The target was a phage head closure protein.

Target sequence: MKAGQLRDRITILKREITQKPHGGEKYSWKDFITVRATVKFASGKYEETNMEYAHNQVNKVTIYYRSAIKREMRVRYNNEVYQINSINPDQANNMMTLTIELVNE

Starting nanobody, numbered sequentially along the chain: EVQLVESGGGVVQPGGSLRLSCAASGFTLDDYSMYWYRQAAGIERELIASILFGGTTKYVDSVKGRFTISRDNSENTMYLQMNSLRAEDTGLYYCAASEDDIFDPGGSGYIDYWGQGTLVTVSS

Predicted structure:
């Protein structure tokens, strides 16, 4: 069940929303959980000879299944923050795979 | 077999001190974050102290400054030093181990191993 192949660690971030005194909203990203993971990055940018560029990152993170990790959360790994584009559960094997994309801001 | 065994509980007067121990067998604590939970009668078990994989310690406000979590990997044992004990500290104390660093104790944390608990009673 626990595979020694989960050699990376990632931190899941959850958005916390705080009301400002004058009625606006402020939000921040807070650490939610740090878990063992396998992180796979596709090779860099798509090789573009005749195209400006295609979808150039298929970044996958495999972790043990945790139902509380939601698509609106983010992933921090190696001091970079990624949004979660999809969650593909494999509950029979107690695993799930996150497809992630670097957040520029 | 994998076990966490707590010890060091007992009866103590307000203002007193106790040191709880949590000895692990069947696995090494090196790769785990360790936690102390407390359960008072009629209340859900609550996380009170953490020592995370990288060594960072965290405490709930009600025990900050009074309790100190520590670990001795050579003894494969975690400790909770409890000073300035109060009546509200009475309860059953559990140690727990997880590969996860849990920042939200009521959330998604996954506990790999639980101890069976040791009772602490603070009464005059």
């Amino acid at each position: 069940m626990k595979a020694g192949q989960l050699r990376d660690r990632i931190t899941i971030l959850k958005r916390e929303i705080t009301q400002k005194p004058h009625g606006g909203e402020k939000y921040s990203w807070k650490d939610f959980i740090t878990v063992r993971a396998t992180v796979k990055f596709a090779s860099g940018k798509y090789e573009e000879t005749n195209m400006e560029y295609a979808h150039n990152q298929v970044n996958k993170v495999t972790i043990y299944y945790r139902s509380a990790i939601k698509r609106e959360m983010r992933v921090r790994y190696n001091n970079e923050v990624y949004q979660i584009n999809s969650i593909n559960p494999d509950q029979a094997n107690n695993m799930m795979t996150l497809t992630i994309e670097l957040v520029n801001e | 077999e994998v076990q966490l065994v707590e010890s060091g509980g007992g009866v103590v007067q307000p203002g007193g001190s106790l040191r709880l121990s949590c000895a692990a067998s069947g696995f090494t604590l090196d790769d785990y974050s360790m936690y102390w939970y407390r359960q008072a009668a009629g209340i859900e078990r609550e996380l009170i102290a953490s020592i995370l994989f990288g060594g960072t310690t965290k405490y709930v406000d009600s025990v900050k400054g009074r309790f100190t979590i520590s670990r001795d990997n050579s003894e494969n044992t975690m400790y909770l030093q409890m000073n300035s004990l109060r009546a509200e500290d009475t309860g059953l104390y559990y140690c727990a181990a997880s590969e996860d660093d849990i920042f939200d104790p009521g959330g998604s944390g996954y506990i790999d191993y639980w101890g069976q608990g040791t009772l602490v009673t603070v009464s005059s």

All structures and binding effects described here were computed, and none was measured.

## Variant 1

Mutating D to E at position 100 and S to G at position 108, both in the binder's CDR3, lowered predicted affinity. D100 had rested against target I33 and formed a salt bridge with target R66, while S108 had touched target A68. Glutamate keeps the charge but reaches farther, and glycine makes a loop more flexible. Either could have mattered, but the variant could not be placed reliably on the target. The starting design remained the baseline.

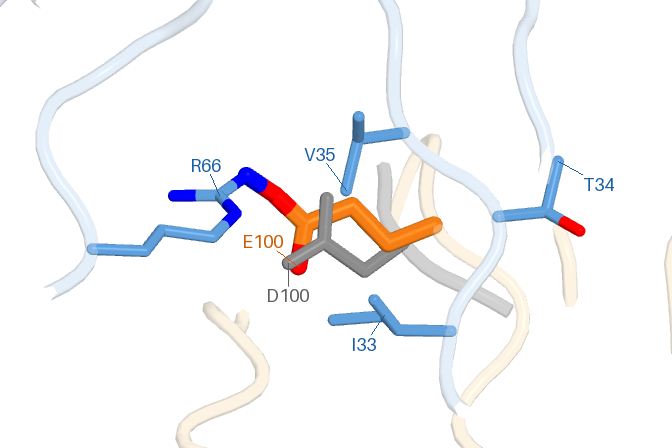
D to E at position 100, with the old side chain in gray, the new one in orange, and target I33, T34, V35 and R66 in blue. These views use one predicted model apiece and draw its polar contacts as dashes; only those that persist from model to model count as bonds in the text.

## Variant 2

D to F at position 104, in CDR3, was predicted to destabilize the complex. The aspartate had lain against target F32. Two aromatic rings can stack well, but no dependable binding geometry emerged here, so the contacts could not explain the loss.

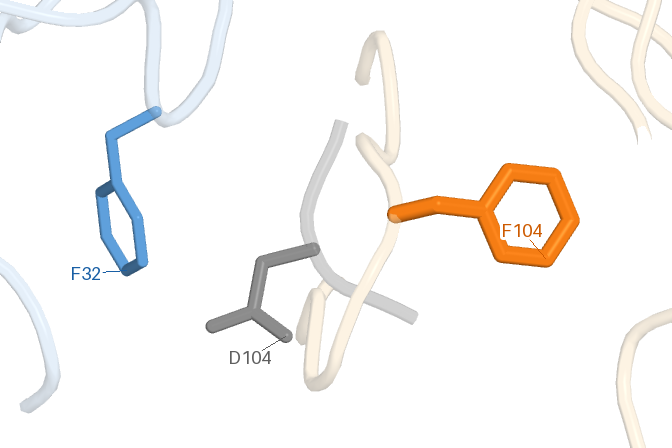
D to F at position 104, beside target F32.

## Variant 3

With Y to L at position 32 in CDR1 and G to H at position 109 in CDR3, predicted affinity was much higher, and this became the baseline. Binder position 32 had no steady target contact before or after. G109 had grazed target I33, and H109 found no lasting partner.

Elsewhere, binder Y110 settled against target R66, while binder D101 lost its salt bridge to target R9. The benefit may have come indirectly through loop shape, and neither mutation could be credited alone.

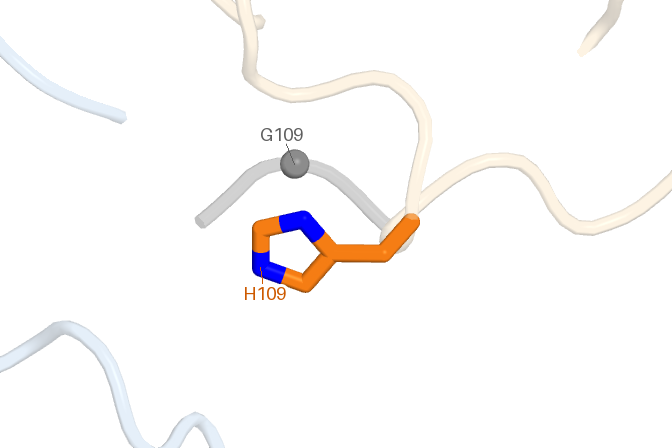
G to H at position 109, with the old binder overlaid on the new pose and no target residue near enough to draw.

## Variant 4

Y to G at position 110, in CDR3, was predicted to be very harmful. It removed the ring that lay against target R66, and the binding pose became uncertain. Tyrosine offers arginine a broad surface to rest on, so that packing probably mattered, although glycine may also have loosened the loop.

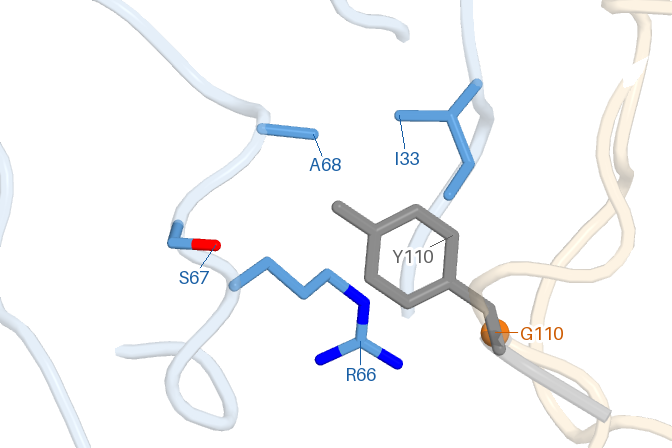
Y to G at position 110, with target I33, R66, S67 and A68.

## Variant 5

Two CDR3 mutations, E to Y at position 99 and F to N at position 103, sharply lowered predicted affinity. E99 had touched target R36 and hydrogen-bonded through its backbone to target R9. F103 had covered target D31, F32 and I33, pairing its backbone with that of F32. No trustworthy pose remained. Losing an acid near arginines and losing a large ring on the target strand were both plausible causes.

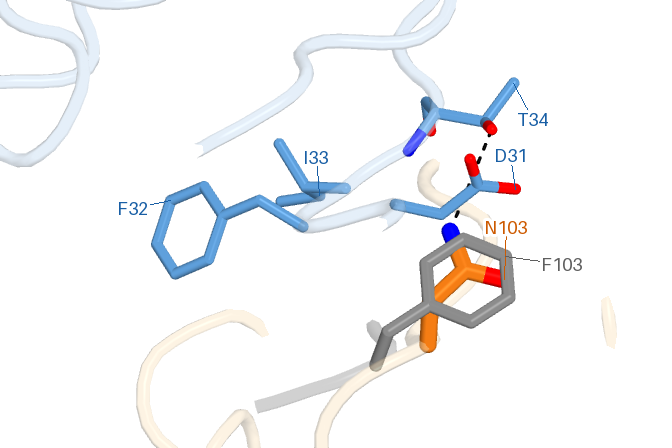
F to N at position 103, with target D31, F32, I33 and T34.

## Variant 6

D to Y at position 31 in CDR1, together with F to W at position 53 in CDR2, was predicted to destabilize the complex strongly. The backbone of binder D31 had hydrogen-bonded to target R9 and R36, whereas Y31 only brushed R36. W53 leaned on R9 as the phenylalanine had, and binder D101 regained its salt bridge to that arginine. The lost hydrogen bonds or the added bulk may have outweighed that gain.

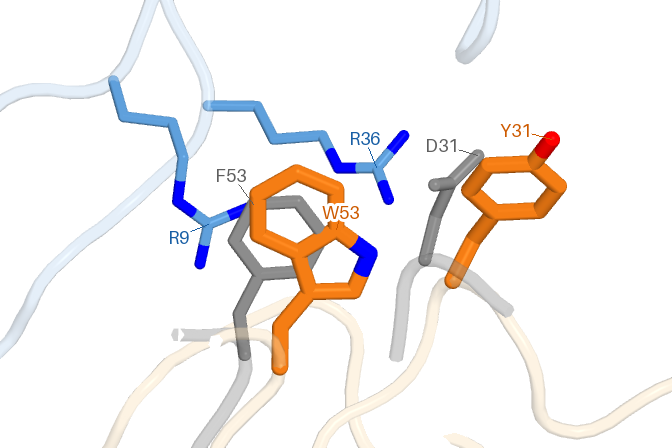
D to Y at position 31 and F to W at position 53, with target R9 and R36.

## Variant 7

After L to F at position 29 in CDR1 and Y to I at position 110, predicted affinity was far lower. Neither residue at position 29 engaged the target steadily, and I110 scarcely reached target R66, where the tyrosine had packed. Binder D100 gained contact with target V35 and binder D104 formed a salt bridge to target K14, but binder D101 stopped packing against target T34. The result fitted a need for the ring at 110, though position 29 could have contributed.

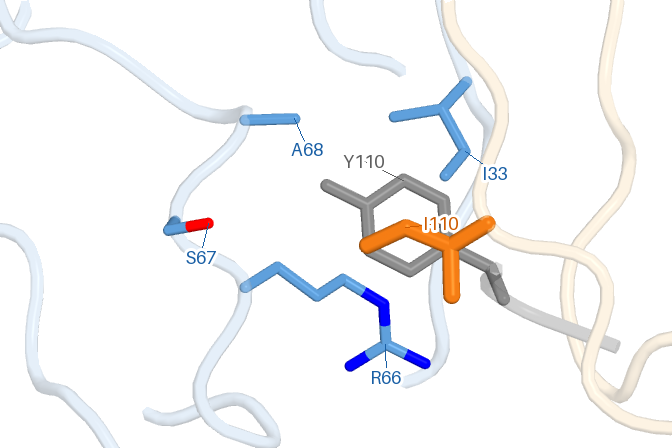
Y to I at position 110, with target I33, R66, S67 and A68.

## Variant 8

L to I at position 29 and F to Q at position 53 were predicted to stabilize the complex, and both joined the baseline. Position 29 still had no steady target contact. At 53, ring packing against target R9 gave way to a hydrogen bond, which glutamine's amide can readily accept from arginine.

Salt bridges also formed from binder E99 to target R36 and from binder D101 to target R9. Binder D100 picked up target V35, while binder D31 lost its backbone bond to R36. Better charge pairing may have explained the gain, but the share of each mutation was unclear.

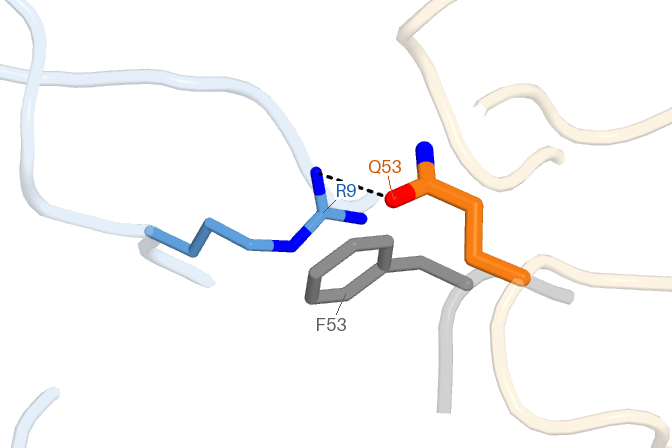
F to Q at position 53, beside target R9.

## Variant 9

Changing F to P at position 103 made predicted affinity much lower, and the binder no longer had a well-defined pose. Proline lacks the backbone NH used in strand pairing, so it probably disrupted the bond to target F32. It also removed the aromatic surface that had spanned target D31, F32 and I33.

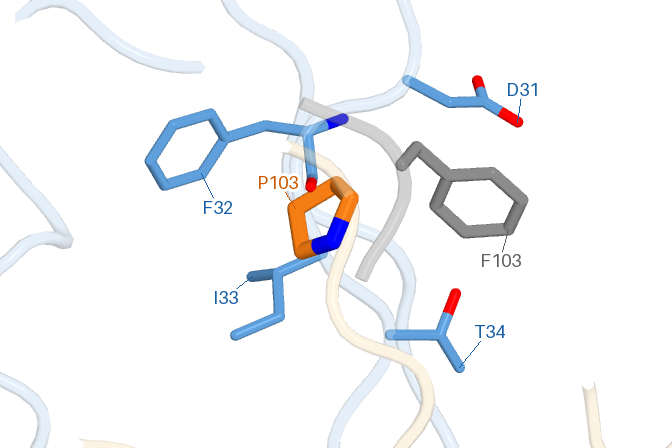
F to P at position 103, overlaid on the earlier pose, with target D31, F32, I33 and T34.

## Variant 10

Q to F at position 53, combined with Y to G at position 110, was predicted to be very harmful. The side chains that had hydrogen-bonded to target R9 and rested on target R66 were both replaced, and the modelled complex was too uncertain to interpret. Given variant 4, the glycine alone could have been enough.

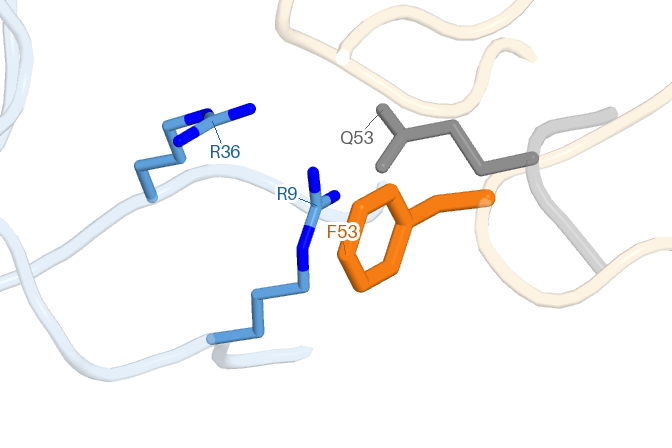
Q to F at position 53, with target R9 and R36.

## Variant 11

E to W at position 99 and Y to L at position 110 gave lower predicted affinity. W99 traded a salt bridge with target R36 for contact with target A3, and L110 lay against target F32 and I33 instead of R66. Binder D31 and Q53 gained hydrogen bonds to R36, while binder H109 lost a contact it had by then made with F32. The new hydrophobic contacts apparently did not make up for the original interactions with the two arginines.

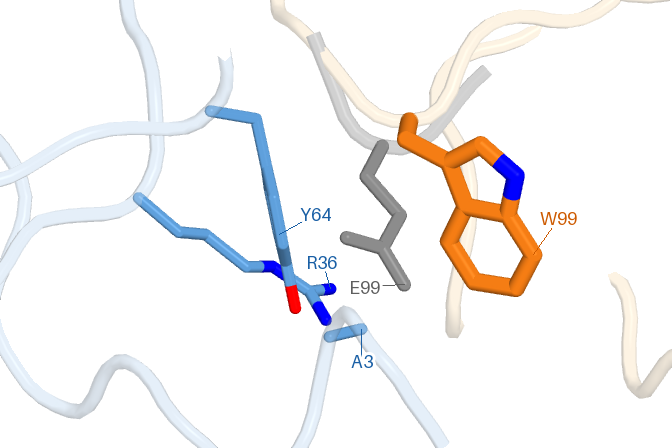
E to W at position 99, with target A3, R36 and Y64.

## Variant 12

G to L at position 107, in CDR3, was predicted to be helpful and was carried into the baseline. Where glycine had made no steady contact, leucine nestled against target F32 and I33, a good chemical match for that hydrophobic patch.

Binder Y110 also gained contact with I33 and hydrogen bonds to the backbones of target S67 and A68. The salt bridge from binder D104 to target K14 disappeared, as did the contact of binder H109 with F32. Leucine probably helped both by covering the patch and by seating the tyrosine.

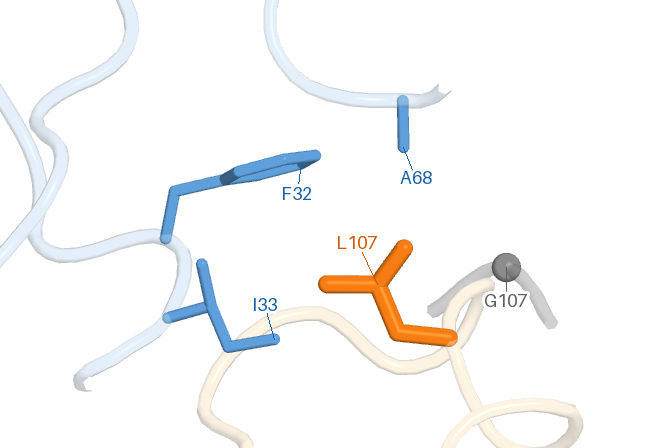
G to L at position 107, with target F32, I33 and A68 and the old binder overlaid on the new pose.

## Variant 13

L to G at position 107 plus Y to G at position 110 was predicted to destabilize the complex severely. G107 lost hold of target F32 and I33, and the binder shifted, with the G110 backbone bonding to target R36. Binder E99 and D100 gained contacts with R36 too, but D100 left target I33, D101 lost its salt bridge to target R9, and F103 left target D31. The two large side chains seemed to have held the whole loop in place.

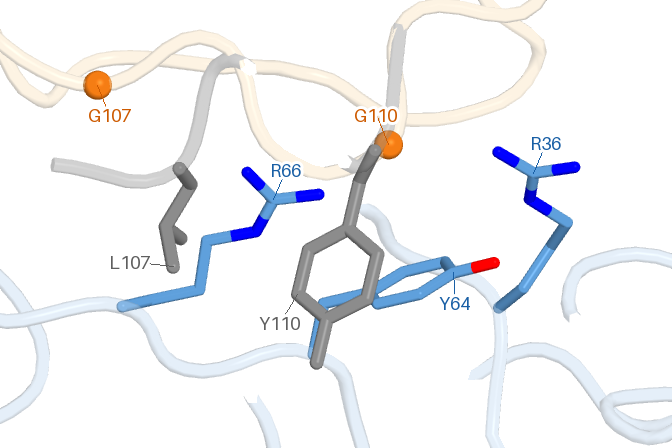
L to G at position 107 and Y to G at position 110, with target R36, Y64 and R66 and the old binder overlaid on the new pose.

## Variant 14

With D to L at position 101 and F to N at position 103, both in CDR3, predicted affinity fell steeply. Their backbone bonds to target T34 and F32 survived. However, L101 could not form the salt bridge to target R9, and N103 no longer reached target I33, which binder I102 now touched. This suggested that strand pairing needed support from the side chains.

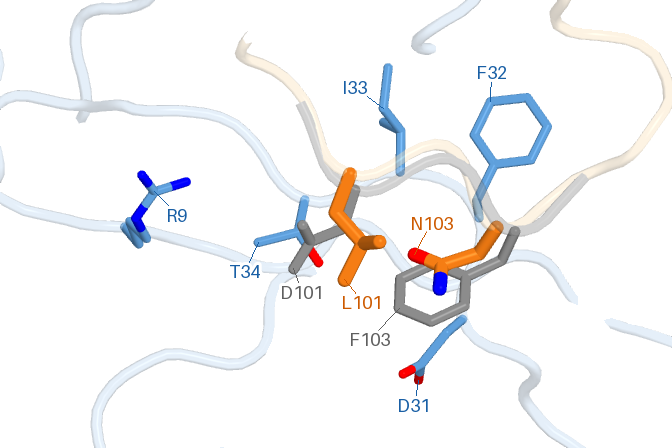
D to L at position 101 and F to N at position 103, with target R9, D31, F32, I33 and T34.

## Variant 15

L to Y at position 107 and Y to L at position 110 were predicted to be strongly harmful. Y107 kept contact with target F32 and hydrogen-bonded to target K14, but gave up target I33. L110 only skimmed the surface and had no hydroxyl for the backbones of target S67 and A68. Binder I102 reached I33 and binder D104 paired with K14, apparently without compensating.

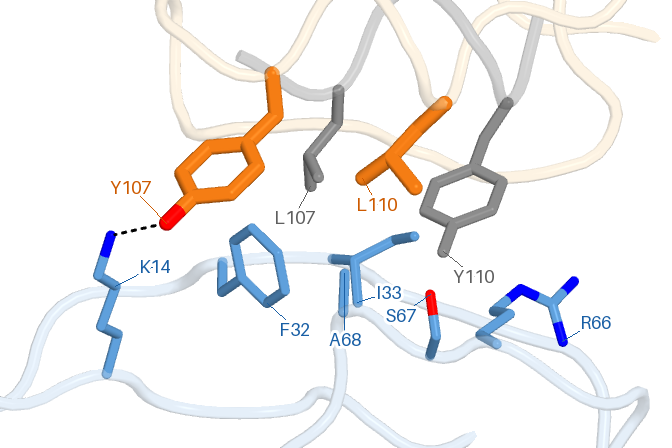
L to Y at position 107 and Y to L at position 110, with target K14, F32, I33, R66, S67 and A68.

## Variant 16

F to E at position 103 and Y to R at position 110 left predicted affinity far lower. In a shifted pose, E103 formed a salt bridge with target R66, but R110 brought its positive charge close to that same arginine. Binder positions 103 and 104 lost their backbone pairing with target F32, and binder D101 lost its salt bridge to target R9. Repulsion and broken strand pairing likely outweighed new contacts, such as those between binder Q53 and target T34.

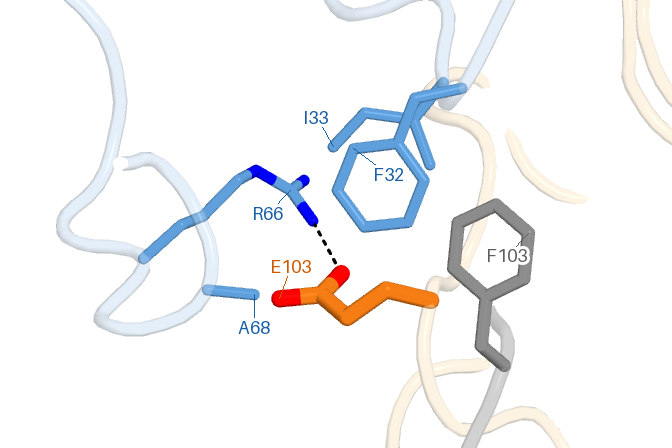
F to E at position 103, with target F32, I33, R66 and A68 and the old binder overlaid on the new pose.

## Variant 17

Q to F at position 53, on its own, was predicted to be essentially neutral, and the baseline kept glutamine. The hydrogen bond to target R9 became ring packing against the same residue, which seemed to serve about equally well. This cautioned against crediting glutamine alone for variant 8.

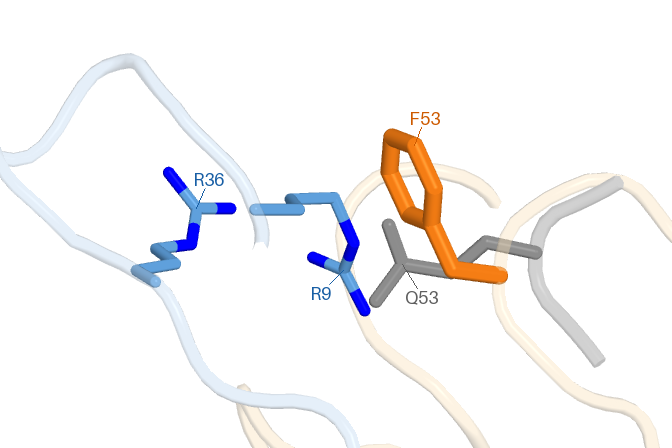
Q to F at position 53, beside target R9 and R36.

## What the predictions favored

Variant 12 was the best design, with much higher predicted affinity than the start. It carried L to I at position 29, Y to L at position 32, F to Q at position 53, G to L at position 107 and G to H at position 109.

Final sequence: EVQLVESGGGVVQPGGSLRLSCAASGFTIDDLSMYWYRQAAGIERELIASILQGGTTKYVDSVKGRFTISRDNSENTMYLQMNSLRAEDTGLYYCAASEDDIFDPGLSHYIDYWGQGTLVTVSS

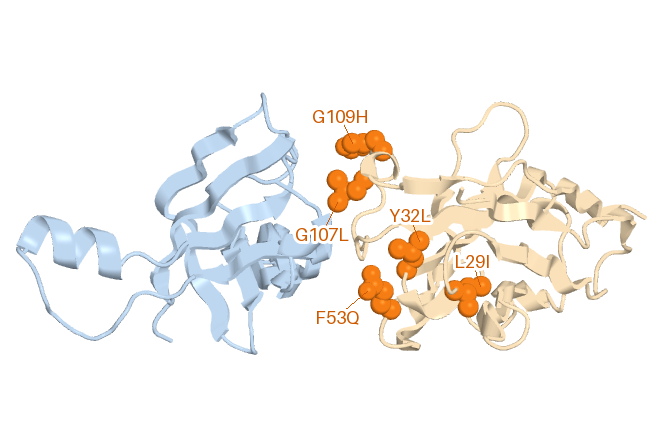
The final complex, with the target in pale blue, the binder in pale orange and side chains that differ from the start as orange spheres.

CDR3 carried most of the modelled interface. The predictions favored hydrophobic side chains, F103 and L107, over target F32 and I33, with the backbones of binder residues 101, 103 and 104 paired to that strand. They favored tyrosine at 110, with its ring against target R66 and its hydroxyl reaching the backbone of target S67 and A68. Around this core, the binder's acidic E99, D100 and D101 matched target R36, R66 and R9, respectively. Position 53 accepted either glutamine or phenylalanine.

The clearest things to avoid were proline at 103, phenylalanine at 104 and glycine at 110. Every variant that replaced F103, Y110 or one of those three acids also had lower predicted affinity, although most of that evidence came from paired mutations.